# Designing a minibinder for a DUF4252 protein

The target is a DUF4252 domain-containing protein from Bacteroidales.

Target sequence: MKRSIFILLMTVLCAMGHAQNSLFKKYEDTKGVSTVVVSKSMLRMMPNISVGNRNIKQIASKIDNLQVLSCERSALISKISKDALAIYGKKPWEEAMRYKEQGQITVIYMRSLGKGKYEYVLYNTEQGELQIISIVGDITLQDIRAITD

Starting binder: SVEALEEFYEELKELYEEAKKGDFDKNVILVFLLYIGIMLTLEELEKAEKAEETEEIREEIRKQKKLIREMRKLLKKSIKNLIKANKARKAAQ

A model of the two together, with the target as the first chain:
Amino acid sequence: MKRSIFILLMTVLCAMGHAQNSLFKKYEDTKGVSTVVVSKSMLRMMPNISVGNRNIKQIASKIDNLQVLSCERSALISKISKDALAIYGKKPWEEAMRYKEQGQITVIYMRSLGKGKYEYVLYNTEQGELQIISIVGDITLQDIRAITD
Amino acid sequence: SVEALEEFYEELKELYEEAKKGDFDKNVILVFLLYIGIMLTLEELEKAEKAEETEEIREEIRKQKKLIREMRKLLKKSIKNLIKANKARKAAQ
Repeated sequence: MKRSIFILLMTVLCAMGHAQNSLFKKYEDTKGVSTVVVSKSMLRMMPNISVGNRNIKQIASKIDNLQVLSCERSALISKISKDALAIYGKKPWEEAMRYKEQGQITVIYMRSLGKGKYEYVLYNTEQGELQIISIVGDITLQDIRAITD
Repeated sequence: SVEALEEFYEELKELYEEAKKGDFDKNVILVFLLYIGIMLTLEELEKAEKAEETEEIREEIRKQKKLIREMRKLLKKSIKNLIKANKARKAAQ
């Protein structure tokens, strides 16, 4: 019983990690690229997540994982952008939002991970900057949008 | 309403000052969730402006977009501060 539960938990953890963190994994030790990882364990240790009266704590409790990639080196930005478009520009990824203004491009990609779980990836680029933010959780974009209500 | 957004912008200024002090664990999820949220709001306002036929209402939407853009700039600075703070934490290990 205990061994079967442990194996199941390890399998679930591997599947969630293997849920193609491949872009973030590829660049996690690359000079000139900054990465941040916030796991579910870290999220549980964060008390009082709020801004004014906004309901961020309820949304944060539904997040399994948050990853950030940031780069300000032009040659690396071009390479990472190519890799990102090759991953997020095809199935199972869908484009949920695209915003372009004065040389700034922001795109949100999404995919279902099954069992009510989704991954949302915000891709932002402008002159000399690239940020990619991945969130995995049992949340909708409407839940996130409501934070700004 | 513009008034609600102005109040929210003041709250974001407080968050920026906290992020500047390097309180990494407290602010990391706030800043990134808020950044995604305001980008969704900005895109929503852009579509609403293009669909609106009344110039008075379009101008109100433009005022809201201007505030959201200022919030975006502030959150982007907060993201950069948090990334720098994370590098400092790793280097101190």

Every structure and binding effect described here is predicted, and none is measured.

## V28I

Binder V28, in helix 2, rests against target V38. What does an extra methyl group do here?

Predicted affinity is lower, so the starting design remains the incumbent, the best so far. I28 touches target V36 as well as V38, and these contacts do not explain the loss.

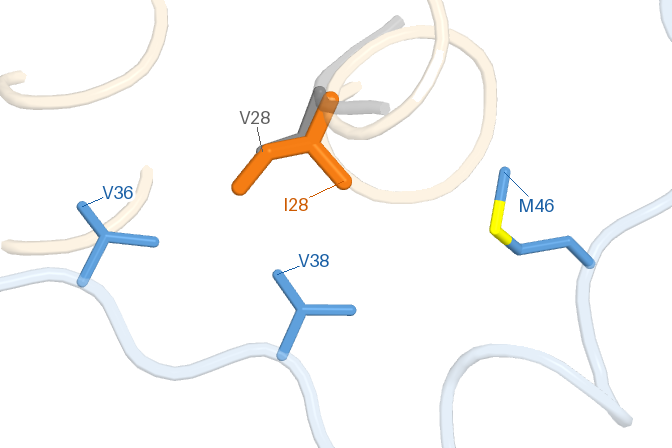
V28I near target V36, V38 and M46, with the old side chain gray, the new one orange and target residues blue. Each close-up shows one of several predicted models, with close polar atoms joined by dashes; the text goes by what most predictions agree on, which may be fewer bonds.

## E43D

Binder E43, in helix 2, lies against target M97 and Y99. Does shortening this acid matter?

The mutant ranks about the same and is not kept. D43 reaches only M97, suggesting that the contact with Y99 contributes little.

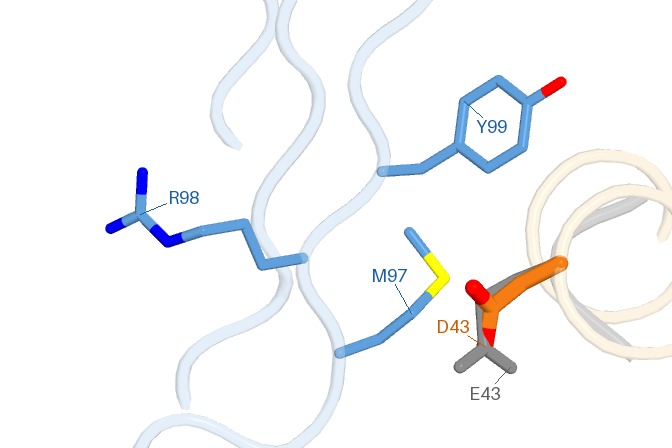
E43D beside target M97, R98 and Y99.

## F32R+I83R

Binder F32, in helix 2, sits among target L66, V68 and I133, while I83, in helix 3, grazes target S34 and S70. How do arginines fare in their place?

The predicted loss is large, and the incumbent stays. The model cannot place this mutant reliably. Burying a charge in the hydrophobic patch around F32 is a likely cause, though neither change is tested alone.

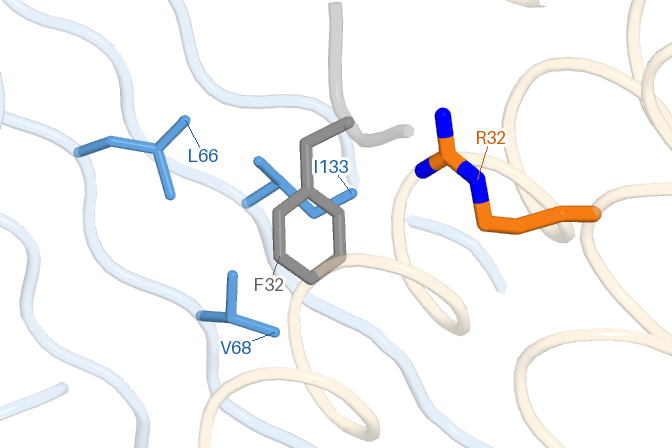
F32R laid onto the earlier pose, with target L66, V68 and I133.

## D23N+K65R

Neither binder D23, in a loop, nor K65, in helix 3, touches the target consistently. Can changing them make a difference?

Predicted affinity is higher, and this mutant becomes the incumbent. N23 still has no lasting contact, but R65 hydrogen-bonds to target Y99. Binder E11 also trades its salt bridge with target R54 for a backbone hydrogen bond at target G52. Arginine's longer reach may help, but the credit belongs to the pair.

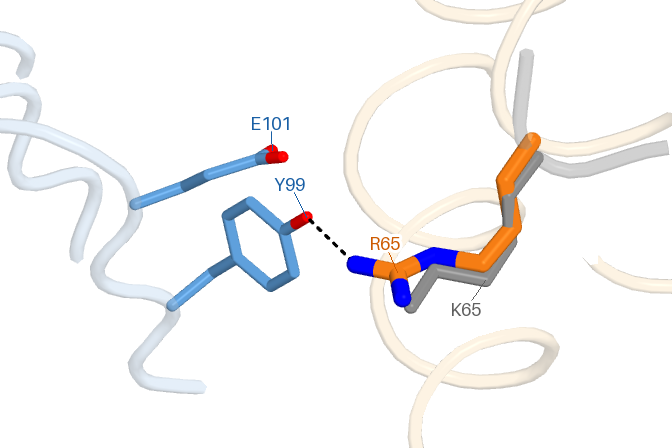
K65R near target Y99 and E101.

## F32Q+R72T

Binder F32 covers target L66, V68 and I133, and R72, in helix 3, hydrogen-bonds to target Q104, T106 and N124. What if both become neutral polar residues?

By the model, the mutant is far less likely to bind, and it is dropped. No dependable arrangement of the complex emerges. Giving up hydrophobic packing and a polar network together probably costs too much.

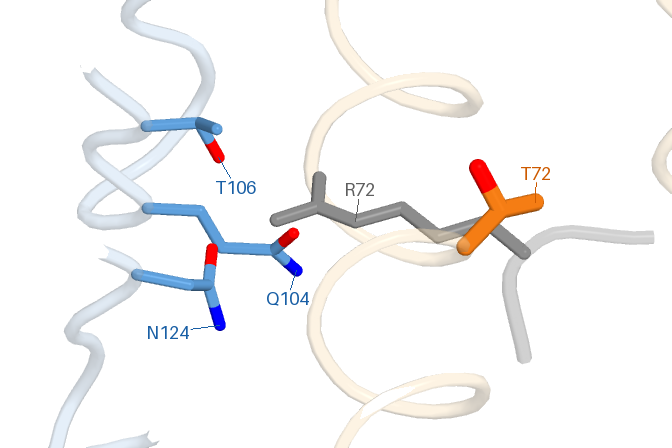
R72T superimposed on the earlier pose, with target Q104, T106 and N124.

## F24I+L40F

In binder helix 2, F24 touches target V36 and M42, and L40 meets target M97, I108 and R145. What comes of removing one ring and adding another?

The mutant ranks far below the incumbent, and its position on the target is uncertain. I24 may leave a gap or F40 may crowd its neighbors, but the two effects cannot be separated.

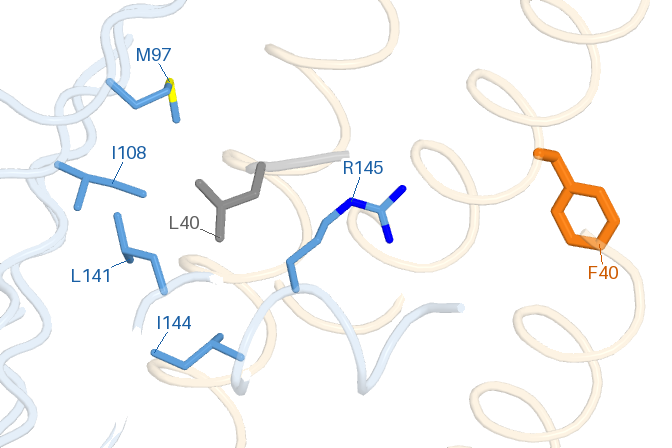
L40F laid onto the earlier pose, among target M97, I108, L141, I144 and R145.

## E43A+R72I

Binder E43 contacts target M97 and Y99, while R72 bonds to target Q104, T106 and N124. How does replacing both charges with nonpolar groups work out?

This mutant is expected to be a weaker binder and is set aside. A43 retains M97, but I72 has no stable partner, and binder K76 loses its salt bridge to target E129. Since E43D gives up Y99 at little cost, R72I is the likelier cause.

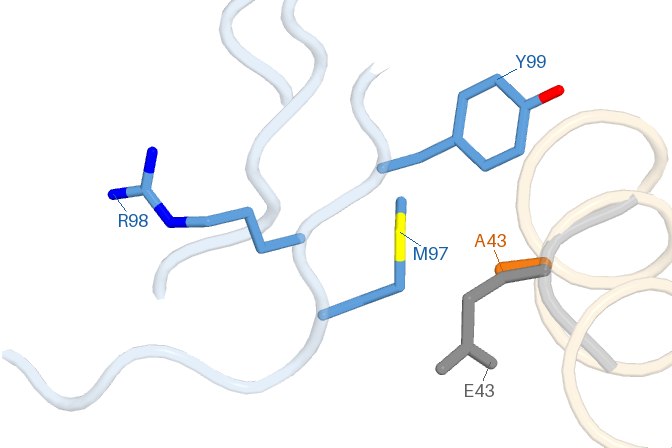
E43A beside target M97, R98 and Y99.

## M39F

Binder M39, in helix 2, nestles against target Y99, T106 and L122. How does a rigid ring compare with this flexible chain?

Predicted affinity is about level, so methionine stays. F39 touches target Q104, T106, L122 and N124, but binder R65 and R72 lose their hydrogen bonds to target Y99 and T106, respectively. The gains and losses may cancel.

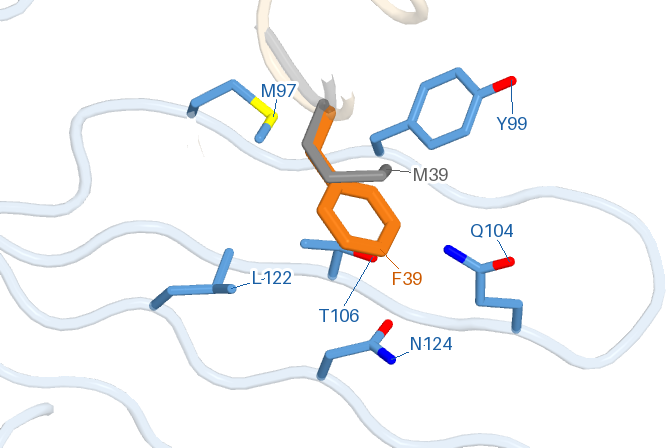
M39F among target M97, Y99, Q104, T106, L122 and N124.

## E46Y

Binder E46, in helix 2, leans on target Y99. What happens with a tyrosine there?

The ranking hardly moves, and the incumbent stands. Y46 touches the same residue, so the ring apparently adds little. Elsewhere, binder R72 exchanges hydrogen bonds to target T106 and N124 for a salt bridge to target E126.

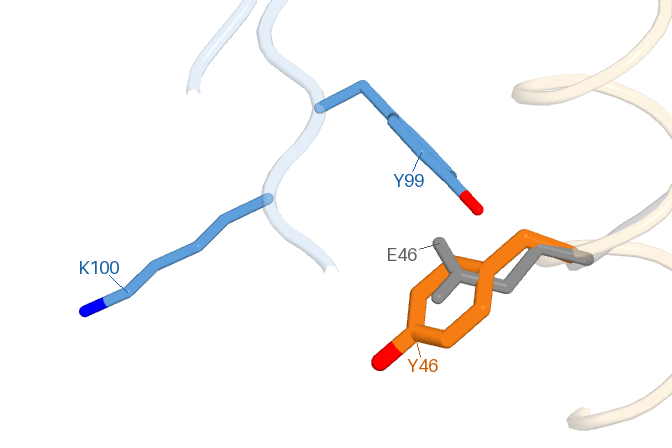
E46Y next to target Y99 and K100.

## V28G+R72I

Binder V28 touches target V38, and R72 bonds to target Q104, T106 and N124. What follows from removing the first side chain and making the second hydrophobic?

Predicted affinity is much lower, and neither change is kept. Both positions lose steady contact, and binder F8 and E11 let go of target V51. Glycine also tends to destabilize helices, which may compound the loss of the arginine's bonds.

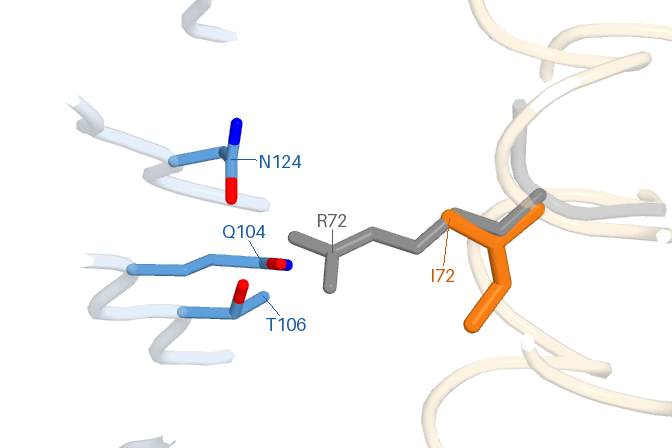
R72I near target Q104, T106 and N124.

## L42K

Binder L42, in helix 2, lies against target Y99. How does a longer, positively charged side chain do?

The result is a predicted gain and a new incumbent. K42 touches target M97 and Y99, plausibly laying its carbon chain along them while its charge stays exposed.

The whole binder also shifts. In helix 1, L5 and F8 gain contacts with target T148 and I147, respectively, and E11 recovers its salt bridge to target R54. The benefit may therefore come partly from the new pose.

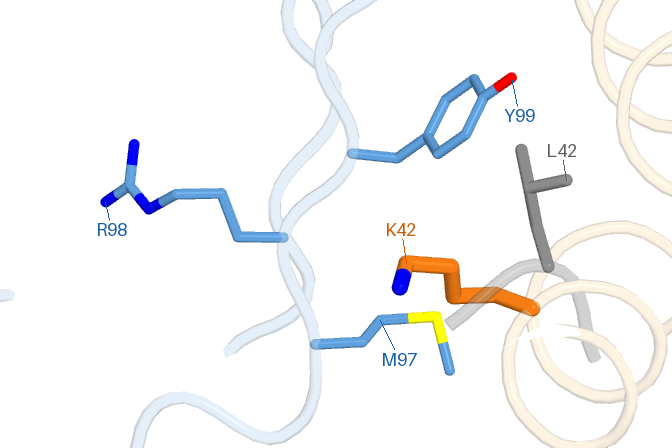
L42K with the old binder laid onto the new pose, beside target M97, R98 and Y99.

## Y35F+K42R

Binder Y35, in helix 2, now sits among target I108, Y120, V121, L122, I133 and I135, hydrogen-bonding to the backbone from Y120 to L122. Binder K42 touches target M97 and Y99. What if the tyrosine loses its hydroxyl and the lysine becomes arginine?

The mutant ranks higher and takes over as incumbent. F35 keeps the packing without the hydrogen bonds, while R42 keeps its neighbors and bonds to the backbone of target R98. A nonpolar ring may suit the greasy pocket, and arginine may add an anchor, but neither contribution is isolated.

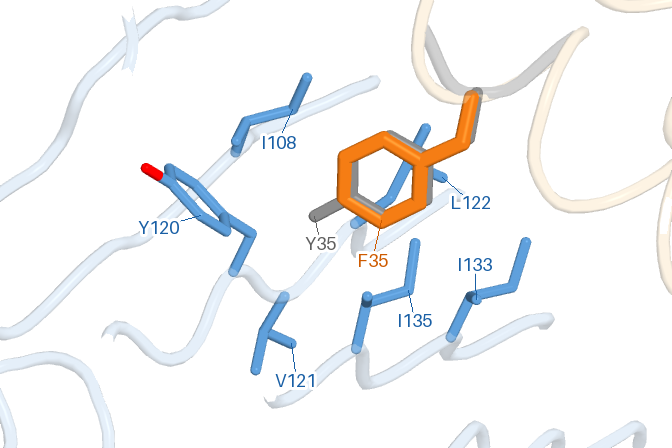
Y35F among target I108, Y120, V121, L122, I133 and I135.

## K76R

Binder K76, in helix 3, forms a salt bridge with target E126 and touches target Q131. Does the kind of positive side chain matter?

Expected binding is much the same, so lysine remains. R76 pairs with target E126 and E129 but leaves Q131. The added bridge may be worth little because water competes for charged groups.

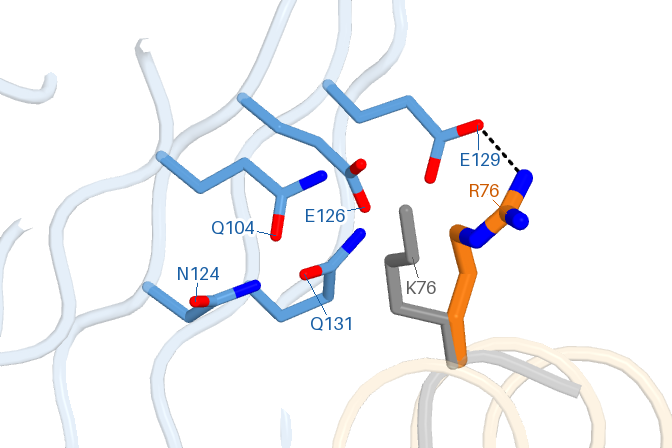
K76R near target Q104, N124, E126, E129 and Q131.

## F35V+E43W

Binder F35 fills the pocket around target I108, Y120 and L122, and E43 now forms a salt bridge with target R145. What does shrinking one and enlarging the other do?

There is no clear predicted gain or loss, and the incumbent holds. V35 retains only target L122, I133 and I135. W43 lies against target L141 and R145 and bonds to the backbone of target A96. Its contacts may offset the lost packing, or both positions may simply be tolerant.

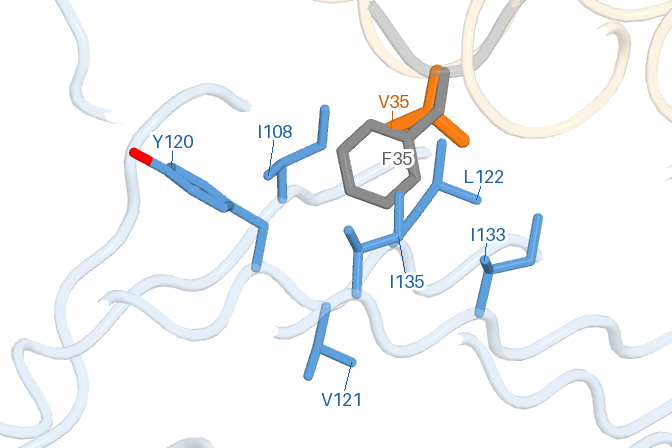
F35V among target I108, Y120, V121, L122, I133 and I135.

## I68L

Binder I68, in helix 3, touches target Y99. Does moving the side chain's branch point have an effect?

The mutant ranks alongside the incumbent and is not adopted. L68 also touches Y99, suggesting that either shape serves.

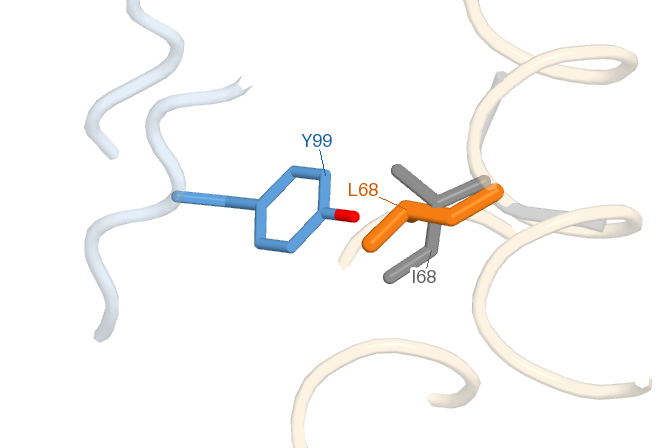
I68L beside target Y99.

## D23N+Y35F+L42R+K65R

The best design overall carries these four changes, with position 42 passing through lysine on the way. It is expected to be a far stronger binder than the start, and its interface is modelled with confidence.

Final binder: SVEALEEFYEELKELYEEAKKGNFDKNVILVFLLFIGIMLTREELEKAEKAEETEEIREEIRKQRKLIREMRKLLKKSIKNLIKANKARKAAQ

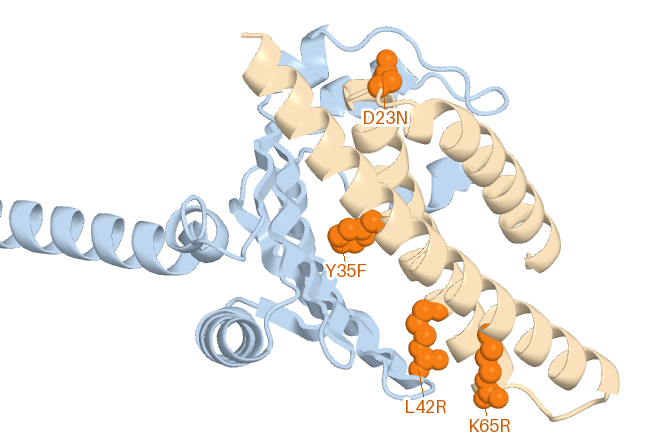
The final complex, with the target pale blue, the binder pale orange and the side chains that differ from the start as orange spheres.

## What this target wants

The predictions favor a hydrophobic face on binder helix 2. In the final pose, binder F32 meets target I59, I63, I135, I139 and I147, and F35 lies on the target strands around L122. Binder I36, M39 and L40 gather around target I144, while F24, V28 and I29 cover the region around target V36 and M46.

Beside this core, they favor long, positive side chains. Binder R42 lies along target M97 and Y99 and reaches the backbone between them, and R72 engages target E101, Q104 and T106. Binder K76 and K80 pair with target E126 and E72, respectively. N23 and R65 are favored as a pair, although neither is among the binder's final contacts.

Binder positions 39, 43, 46, 68 and 76 accept some substitutions without predicted benefit. The predictions disfavor isoleucine at 28 and the F24I+L40F pair. They also argue against a polar or charged residue at 32, glycine at 28 and a shorter, uncharged residue at 72, though each of these appears only in a double mutant.